Engineer: The target is a DUF2185 domain-containing protein from Burkholderia: MATREWPFPDPQNVAVIADKRILQGQDWIAYVSHDRDDGMWQFHANRTEPLNENDASVVSLKNVTDIDSTVFALSNLPVGWHAWRSSRNSEWKTAENKDC

The starting design is a 71-residue minibinder: PPNPPDSEEKERLIELLARKFVKFIRRYNKRKGSKGPGTVSKETLKKQLQDFLESYDIDIDAFLKQILRLD

Computed backbone of the complex, before any changes:
């Protein structure tokens, strides 16, 4: 059986930051940032309340893609860009993030 | 073979993580129009770092190489 190739330029085990609800399977990924200043990926859930530091965790990029394979569509998202969608089933919208 | 960070490097990692977490929280709060904390608890970050260092899902050596520019 052929193995699926990893499509990100980042290694599978690069450290990223994600909302714990995503990691716990309790929410979906609503917003993604690929930051220009440090190359970091951020994965945000669809929350309505303010965040604090206990709501986020450092994990591997592979952990995130294992939880939600729709993230693979963003493998070519350039540094300095971000992506969002209005629902779990919506296609990603992307743009350059001028606040990066 | 990979080397774990010493006590001074762990403290620098905690400071780097603090910046990353503040940036994460600030970005969310800006998008939602909320106010969030200006700083992050060092105790929370020590726990996050400890959990990170014990995780088999993250290559500690790759992380250290990228963040601290170690070989």
């Amino acid at each position: 059986m052929a193995t699926r190739e990893w499509p990100f330029p980042d290694p599978q085990n690069v450290a990223v930051i994600a909302d714990k609800r995503i990691l716990q399977g309790q929410d979906w990924i609503a917003y993604v940032s690929h930051d220009r200043d440090d190359g970091m990926w951020q994965f945000h859930a669809n929350r309505t309340e303010p965040l604090n530091e206990n709501d986020a965790s450092v994990v591997s990029l592979k952990n995130v893609t294992d939880i939600d394979s729709t993230v693979f569509a963003l493998s070519n998202l350039p540094v300095g860009w971000h992506a969002w969608r209005s629902s779990r089933n919506s296609e990603w919208k992307t743009a350059e993030n001028k606040d990066c | 073979p990979p080397n774990p960070p010493d006590s001074e490097e762990k403290e620098r990692l905690i400071e780097l993580l603090a910046r990353k977490f503040v940036k994460f929280i600030r970005r969310y709060n800006k998008r939602k129009g909320s106010k969030g904390p200006g700083t992050v608890s060092k105790e929370t970050l020590k726990k996050q770092l400890q959990d990170f260092l014990e995780s088999y899902d993250i290559d500690i050596d790759a992380f250290l190489k990228q963040i601290l520019r170690l070989d």

How does it sit?

Analyst: Every structure and outcome here is computed, not measured. The binder's first helix carries most of the interface. Its Phe24 nestles among the target's Ile17, Phe43, His44 and Leu51, while its Lys20, Lys23 and Arg27 pair with an acidic patch, the target's Asp35, Asp37 and Asp38. The binder's second helix reaches target Glu53 and Val58, and its third meets target Ala15.

Engineer: Rate arginine in place of Leu17 and leucine in place of Lys30, in the first helix, with isoleucine in place of loop residue Val40.

Analyst: Very harmful to predicted binding. The variant has no reliable placement, so its contacts are unknown. Originally, Leu17 grazes target Val58, Lys30 pairs with target Asp99, and Val40 touches target Glu53.

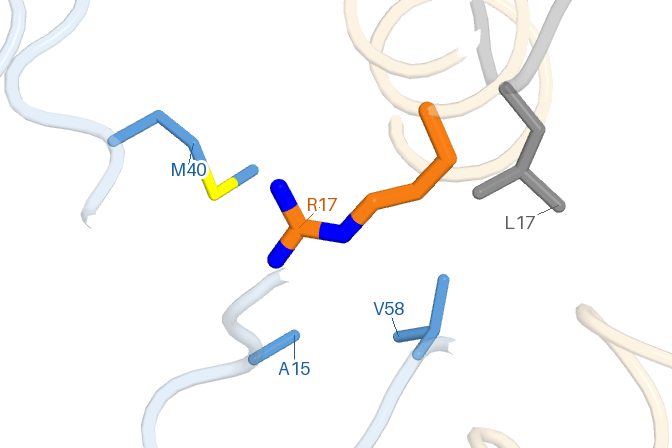
Arginine in place of Leu17 near target Ala15, Met40 and Val58, with old side chains gray, new ones orange and target residues blue. Only one of the repeated predictions is pictured each time, with dashes for its possible hydrogen bonds; only those that persist from model to model count as bonds in the text.

Engineer: Briefly, what do isoleucine in place of Arg31, threonine in place of Ser41 and alanine in place of Phe52 do to binding?

Analyst: They are predicted to impair it. They keep their respective target partners, Tyr31, Glu53 and Val58, though binder Phe24 loses target Asp19. Alanine offers the second helix less hydrophobic surface, which may contribute.

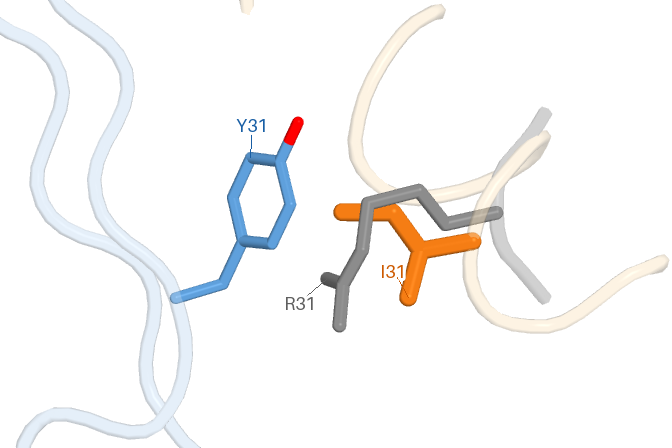
Isoleucine in place of Arg31, beside target Tyr31.

Engineer: True or false: tyrosine in place of Phe24, histidine in place of Tyr28 and asparagine in place of Tyr56 would favor binding.

Analyst: True, as predicted, and this variant becomes the incumbent, the best design so far. Tyr24 keeps most of the ring contacts and adds hydrogen bonds to the backbone of target Asp19 and Phe43, which phenylalanine's ring cannot make. His28 retains a backbone bond to target Glu49 but loses the one to Arg47. Position 56 stays off the interface. The new hydroxyl is a plausible cause, but it is not isolated.

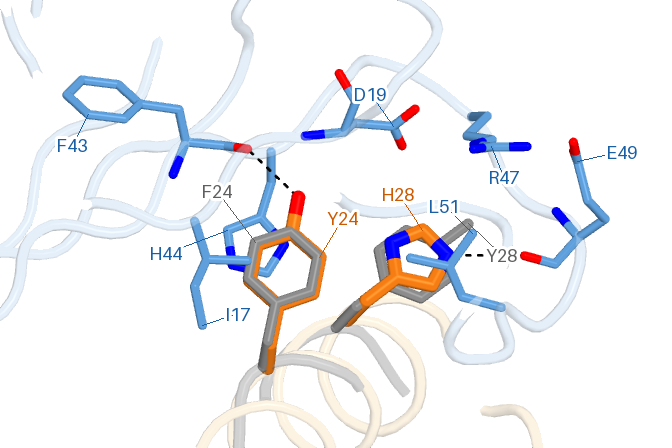
Tyrosine in place of Phe24 and histidine in place of Tyr28, with target Ile17, Asp19, Phe43 and Glu49.

Engineer: Do arginine in place of Lys20, arginine in place of Lys30 and threonine in place of Ser41 help, hurt or neither?

Analyst: They hurt modelled binding. Arg20 keeps the salt bridge to target Asp38, and Thr41 adds a hydrogen bond to target Glu53. Arg30, however, loses the bridge to target Asp99, a possible cost.

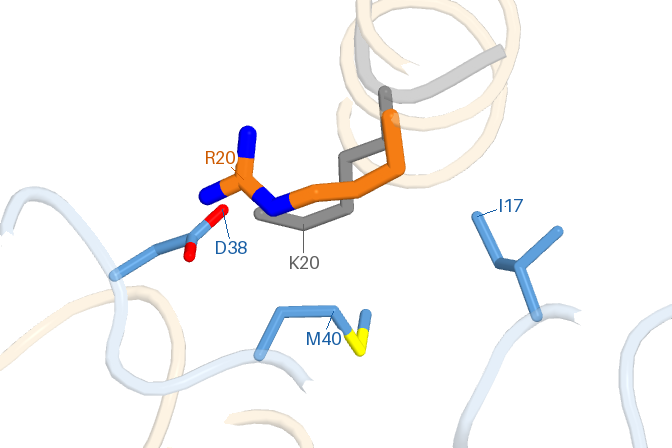
Arginine in place of Lys20, near target Ile17, Asp38 and Met40.

Engineer: Rate tryptophan in place of Arg27, arginine in place of Lys35 and isoleucine in place of Phe52.

Analyst: Most likely neutral in the prediction, so the incumbent stays. Trp27 trades bonds to target Ser33, Asp35 and Gln42 for a hydrogen bond to Tyr31 and contact with Asn97 and Asp99. Arg35, in a binder loop, finds no lasting partner, and Ile52 still covers target Val58. Gains and losses may cancel.

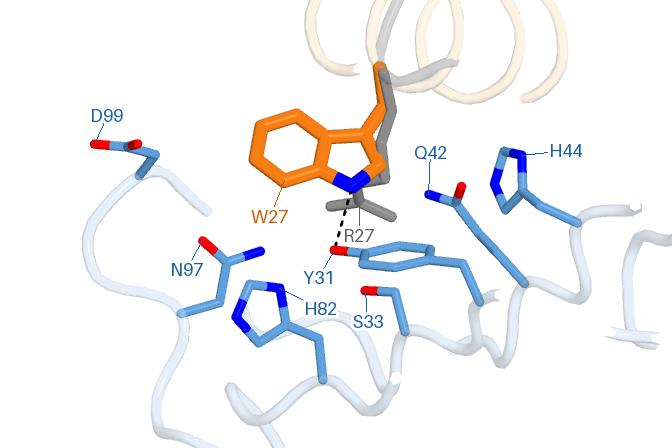
Tryptophan in place of Arg27, with target Tyr31, Ser33, Gln42, Asn97 and Asp99.

Engineer: What about proline in place of Lys30, asparagine in place of Phe52 and, in the third helix, methionine in place of Leu70?

Analyst: Predicted binding is greatly impaired. Pro30 loses the bridge to target Asp99 and could distort the first helix. Asn52 swaps hydrophobic contact with target Ala15 and Val58 for a hydrogen bond to Ser57. Met70 shifts from target Asp37 toward Gly39 and Val79.

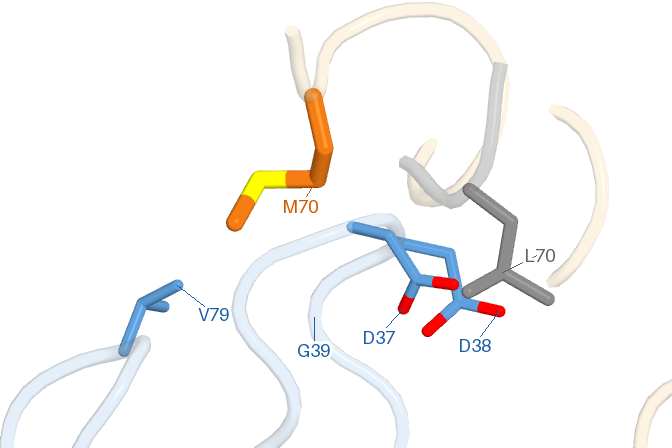
Methionine in place of Leu70 near target Asp37, Asp38, Gly39 and Val79, with the old binder overlaid on the new pose.

Engineer: True or false: methionine in place of Ile58, in the loop before the third helix, would favor binding.

Analyst: True in the prediction, making this the incumbent. Met58 leaves target Ala15 and the Val58 to Ser60 stretch for Asn13. Meanwhile, binder Phe52 gains target Val59, and binder Gln66 touches target Val14 and bonds to the Ala15 backbone. The flexible, unbranched side chain may let its neighbors settle better.

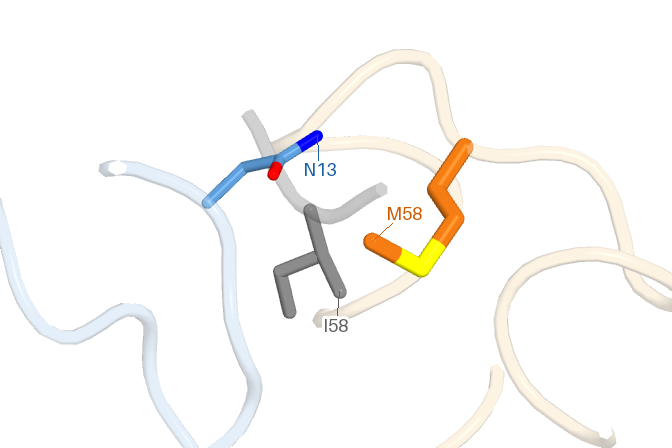
Methionine in place of Ile58 beside target Asn13, with the old binder overlaid on the new pose.

Engineer: Does arginine in place of Lys20, alone, help or hurt?

Analyst: It hurts predicted binding. Both side chains touch target Met40 and form a salt bridge with Asp38, so the contacts don't explain the decline.

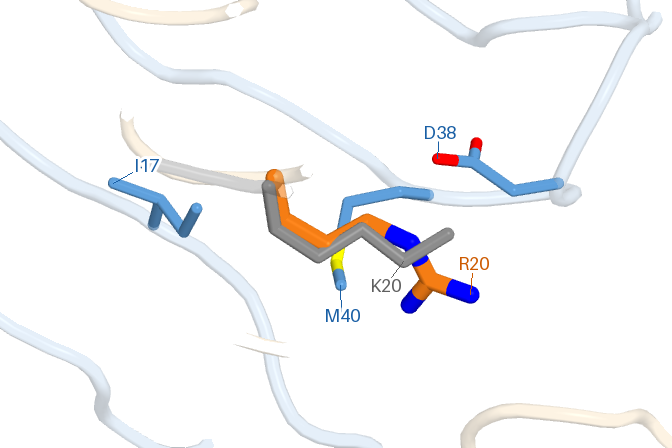
Arginine in place of Lys20, with target Ile17, Asp38 and Met40.

Engineer: Rate aspartate in place of Phe52.

Analyst: Very harmful, by the prediction. Phe52 covers target Ala15, Val58, Val59 and Ser60. Asp52 only touches target Ser57 and bonds to the Val58 backbone, and binder Ser41 loses its bond to target Glu53. A short, charged side chain probably suits this largely hydrophobic strand surface poorly.

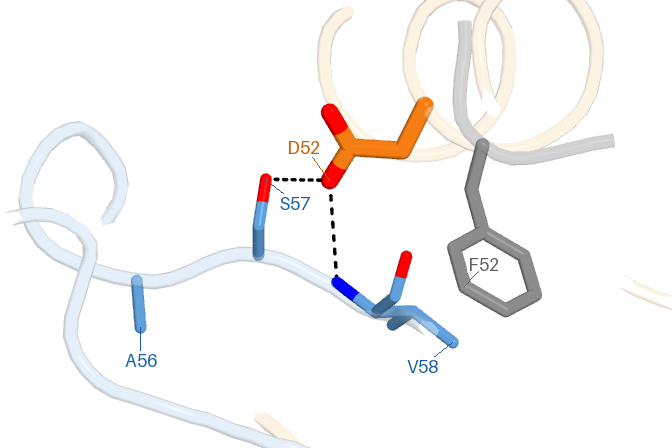
Aspartate in place of Phe52 near target Ala56, Ser57 and Val58, with the old binder overlaid on the new pose.

Engineer: Briefly, what do arginine in place of Lys20, phenylalanine in place of Ser34 and threonine in place of Ser41 do?

Analyst: They improve predicted binding, and all pass into the new incumbent. In the binder's loop, Ser34 only skims target Pro50, whereas Phe34 lies across Thr48, Glu49 and Pro50. Binder Thr41 and Thr44 each gain a hydrogen bond to target Glu53, and Arg20 adds one to the target's Asp38 backbone. Since Arg20 alone fares worse, the loop substitutions are likelier contributors, though neither is isolated.

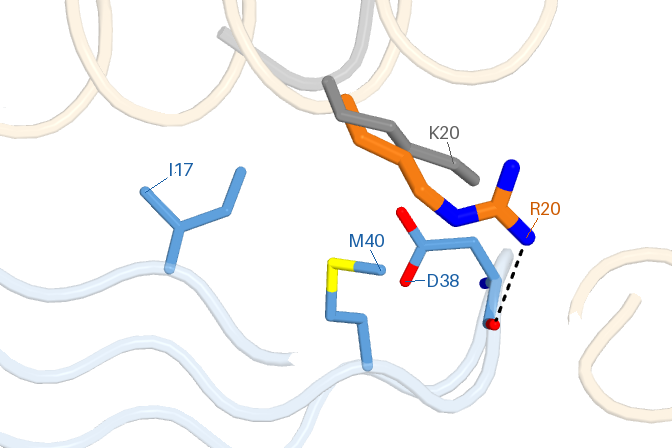
Arginine in place of Lys20, beside target Ile17, Asp38 and Met40.

Engineer: True or false: glycine in place of Asn3, glutamine in place of Leu70 and glutamine in place of Asp71 would favor binding.

Analyst: False; they are expected to disfavor it strongly. Position 3 stays clear of the target, and position 71 is marginal either way. Leu70 rests against target Val14 and Gly39, whereas Gln70 merely brushes Asp38, so lost hydrophobic contact is a suspect.

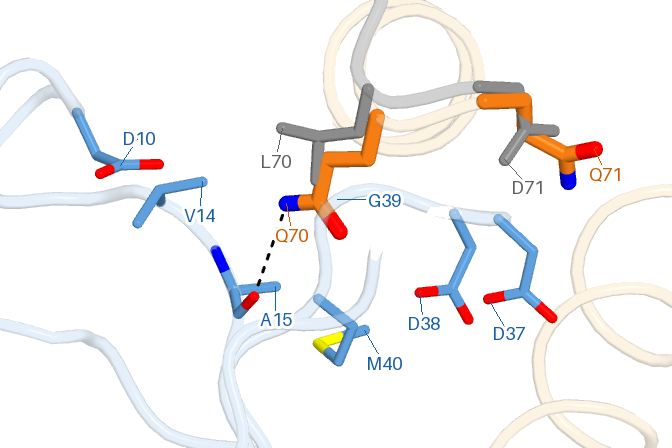
Glutamine in place of both Leu70 and Asp71, near target Val14, Asp37, Asp38 and Gly39.

Engineer: Do proline in place of Tyr24, tyrosine in place of Phe34 and glutamate in place of Gln48 help or hurt?

Analyst: They hurt predicted binding badly, leaving no trustworthy pose. Proline removes the central ring and probably disrupts the first helix. Glutamate lacks the amide donor with which Gln48, in the second helix, can bond to the backbone of target Ala56 and Val58. The effect of Tyr34 cannot be separated.

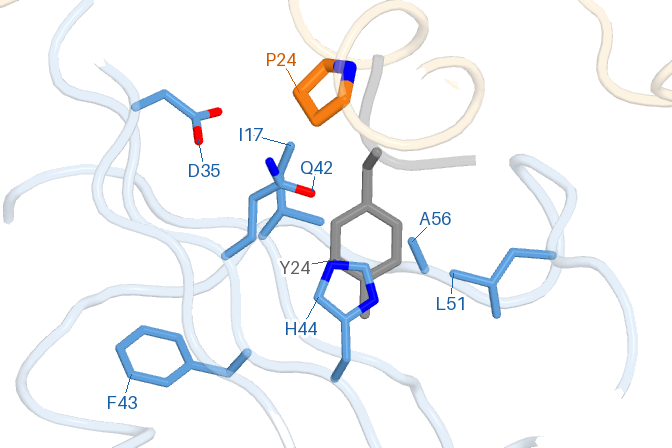
Proline in place of Tyr24, with target Ile17, Gln42, Phe43, His44 and Leu51.

Engineer: Rate asparagine in place of Phe21, glutamine in place of Arg27 and methionine in place of Leu70.

Analyst: Most likely very harmful to modelled binding. Asn21 gives up the ring's firm contact with target Glu53, Ala56 and Val58. Neutral Gln27 still bonds to target Gln42 but loses Ser33 and the Asp35 salt bridge. Met70 holds no lasting contact. Any of these could matter.

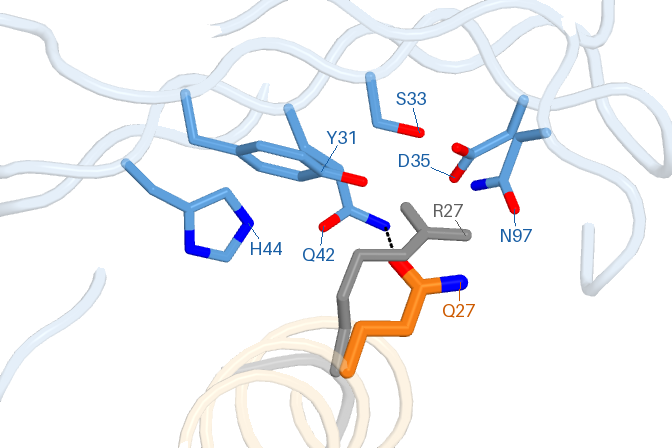
Glutamine in place of Arg27, with target Tyr31, Ser33, Asp35 and Gln42.

Engineer: Briefly, what follows from leucine in place of Phe34, aspartate in place of Thr44 and lysine in place of Leu70?

Analyst: Weaker predicted binding. Leu34 keeps target Glu49 and Pro50 but misses Thr48. Asp44 loses the hydrogen bond to target Glu53 and may repel it. Lys70 leaves target Val14 and Gly39 for Asp37.

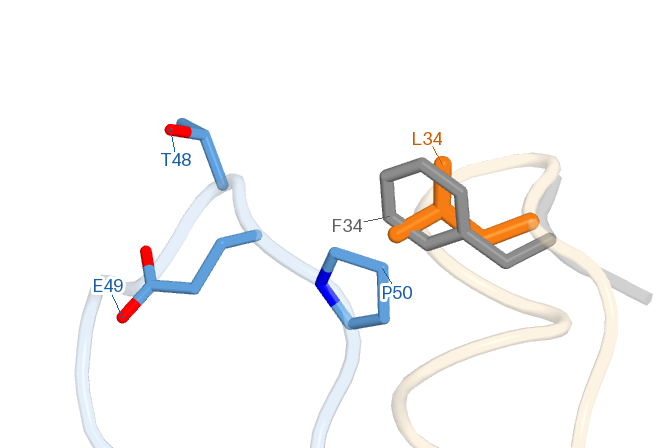
Leucine in place of Phe34, beside target Thr48, Glu49 and Pro50.

Engineer: True or false: glutamate in place of Arg20, tyrosine in place of Lys23 and aspartate in place of Asn29 would favor binding.

Analyst: False; predicted binding falls sharply, and the binder's position becomes uncertain. The incumbent's Arg20 and Lys23 pair with the acidic patch, and its Asn29 bonds to the target's Leu51 backbone. Removing positive charges while adding negative ones probably turns attraction into repulsion.

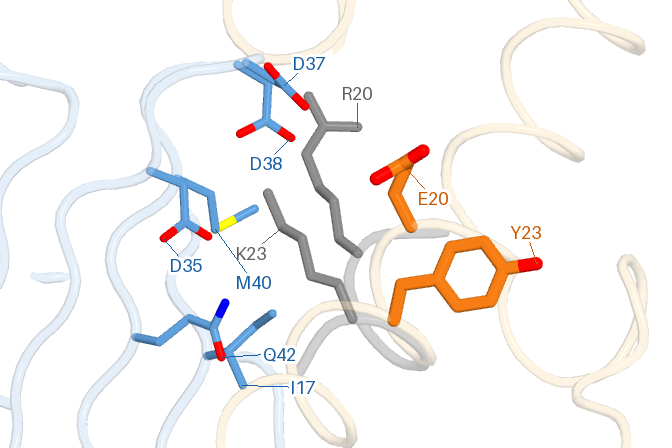
Glutamate in place of Arg20 and tyrosine in place of Lys23, near target Asp35, Asp37 and Asp38.

Engineer: Does glutamine in place of Leu70, alone, help or hurt?

Analyst: It hurts predicted binding severely. Leucine's snug contact with target Val14 and Gly39 becomes a loose brush with those residues and their neighbors. Leucine's hydrophobic, branched shape seems to matter, and this substitution could account for the earlier loss with Gly3 and Gln71.

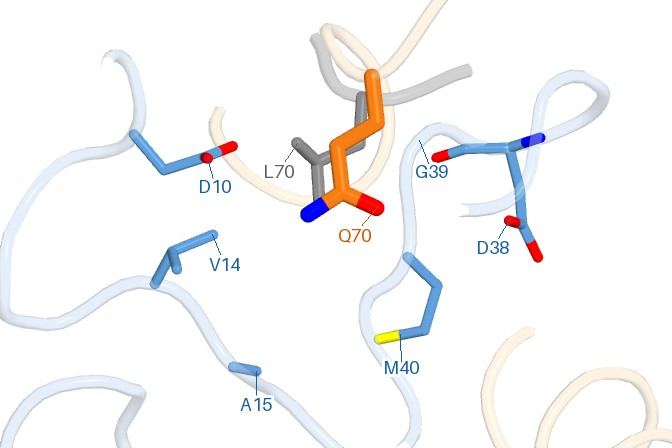
Glutamine in place of Leu70, with target Val14, Ala15, Asp38, Gly39 and Met40.

Engineer: Rate phenylalanine in place of Leu17, alanine in place of Arg20 and lysine in place of Arg31.

Analyst: Very harmful, as computed. Phe17 gains firm contact with target Ala15, Met40 and Val58, but Ala20 loses the Asp38 salt bridge and Lys31 only grazes target Tyr31. The added hydrophobic contact apparently fails to compensate.

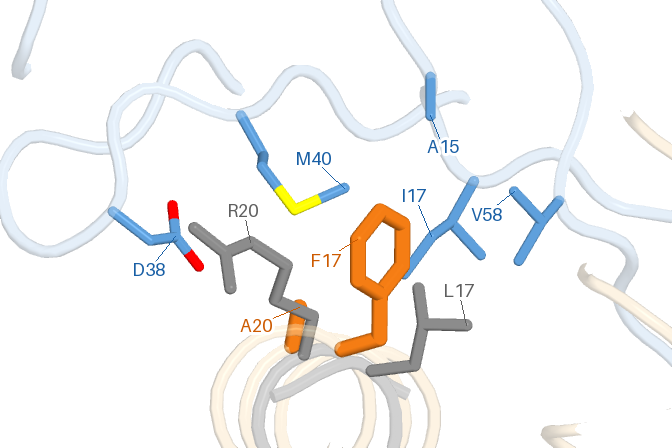
Alanine in place of Arg20 and phenylalanine in place of Leu17, near target Ala15, Asp38, Met40 and Val58.

Engineer: Briefly, what do glutamate in place of Lys23, glutamate in place of Arg31 and tyrosine in place of Phe52 do?

Analyst: They greatly impair predicted binding. Glu23 forfeits the salt bridges to the acidic patch, and Glu31 leaves target Tyr31. Tyr52 keeps target Val59 and bonds to Asn63, but loses Ala15, Val58 and Ser60. Charge reversal and the displaced ring may both contribute.

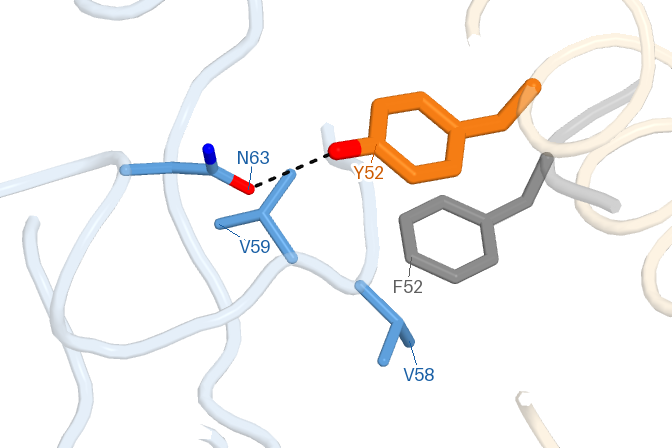
Tyrosine in place of Phe52 near target Val58, Val59 and Asn63, with the old binder overlaid on the new pose.

Engineer: Which design is best overall?

Analyst: The incumbent carrying Arg20, Tyr24, His28, Phe34, Thr41, Asn56 and Met58. Its interface is confidently modelled, and it is predicted to bind far better than the start: PPNPPDSEEKERLIELLARRFVKYIRRHNKRKGFKGPGTVTKETLKKQLQDFLESNDMDIDAFLKQILRLD

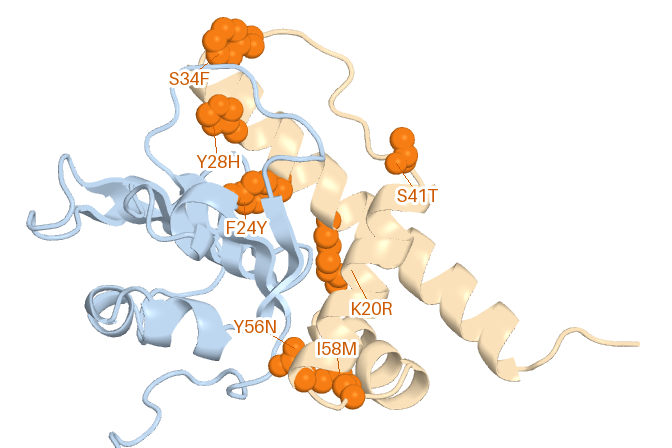
The final complex, with the target pale blue, the binder pale orange and side chains differing from the start as orange spheres.

Engineer: What does this target want from a binder?

Analyst: The predictions favor a first helix with a central tyrosine at 24, bonding to the target's backbone, a ring at 21, and positive side chains at 20 and 23 facing the acidic patch. Arginine fits at 27, though a variant with tryptophan there holds level. Around that helix, they favor phenylalanine at 34 over target Pro50, threonines at 41 and 44 beside target Glu53, and glutamine at 48 against the target's backbone. Most of these preferences come from combined substitutions. Single substitutions support methionine at 58, a large hydrophobic side chain at 52 and leucine at 70. The predictions argue against proline in the first helix, acids facing the target's acids, and polar side chains at 52 or 70.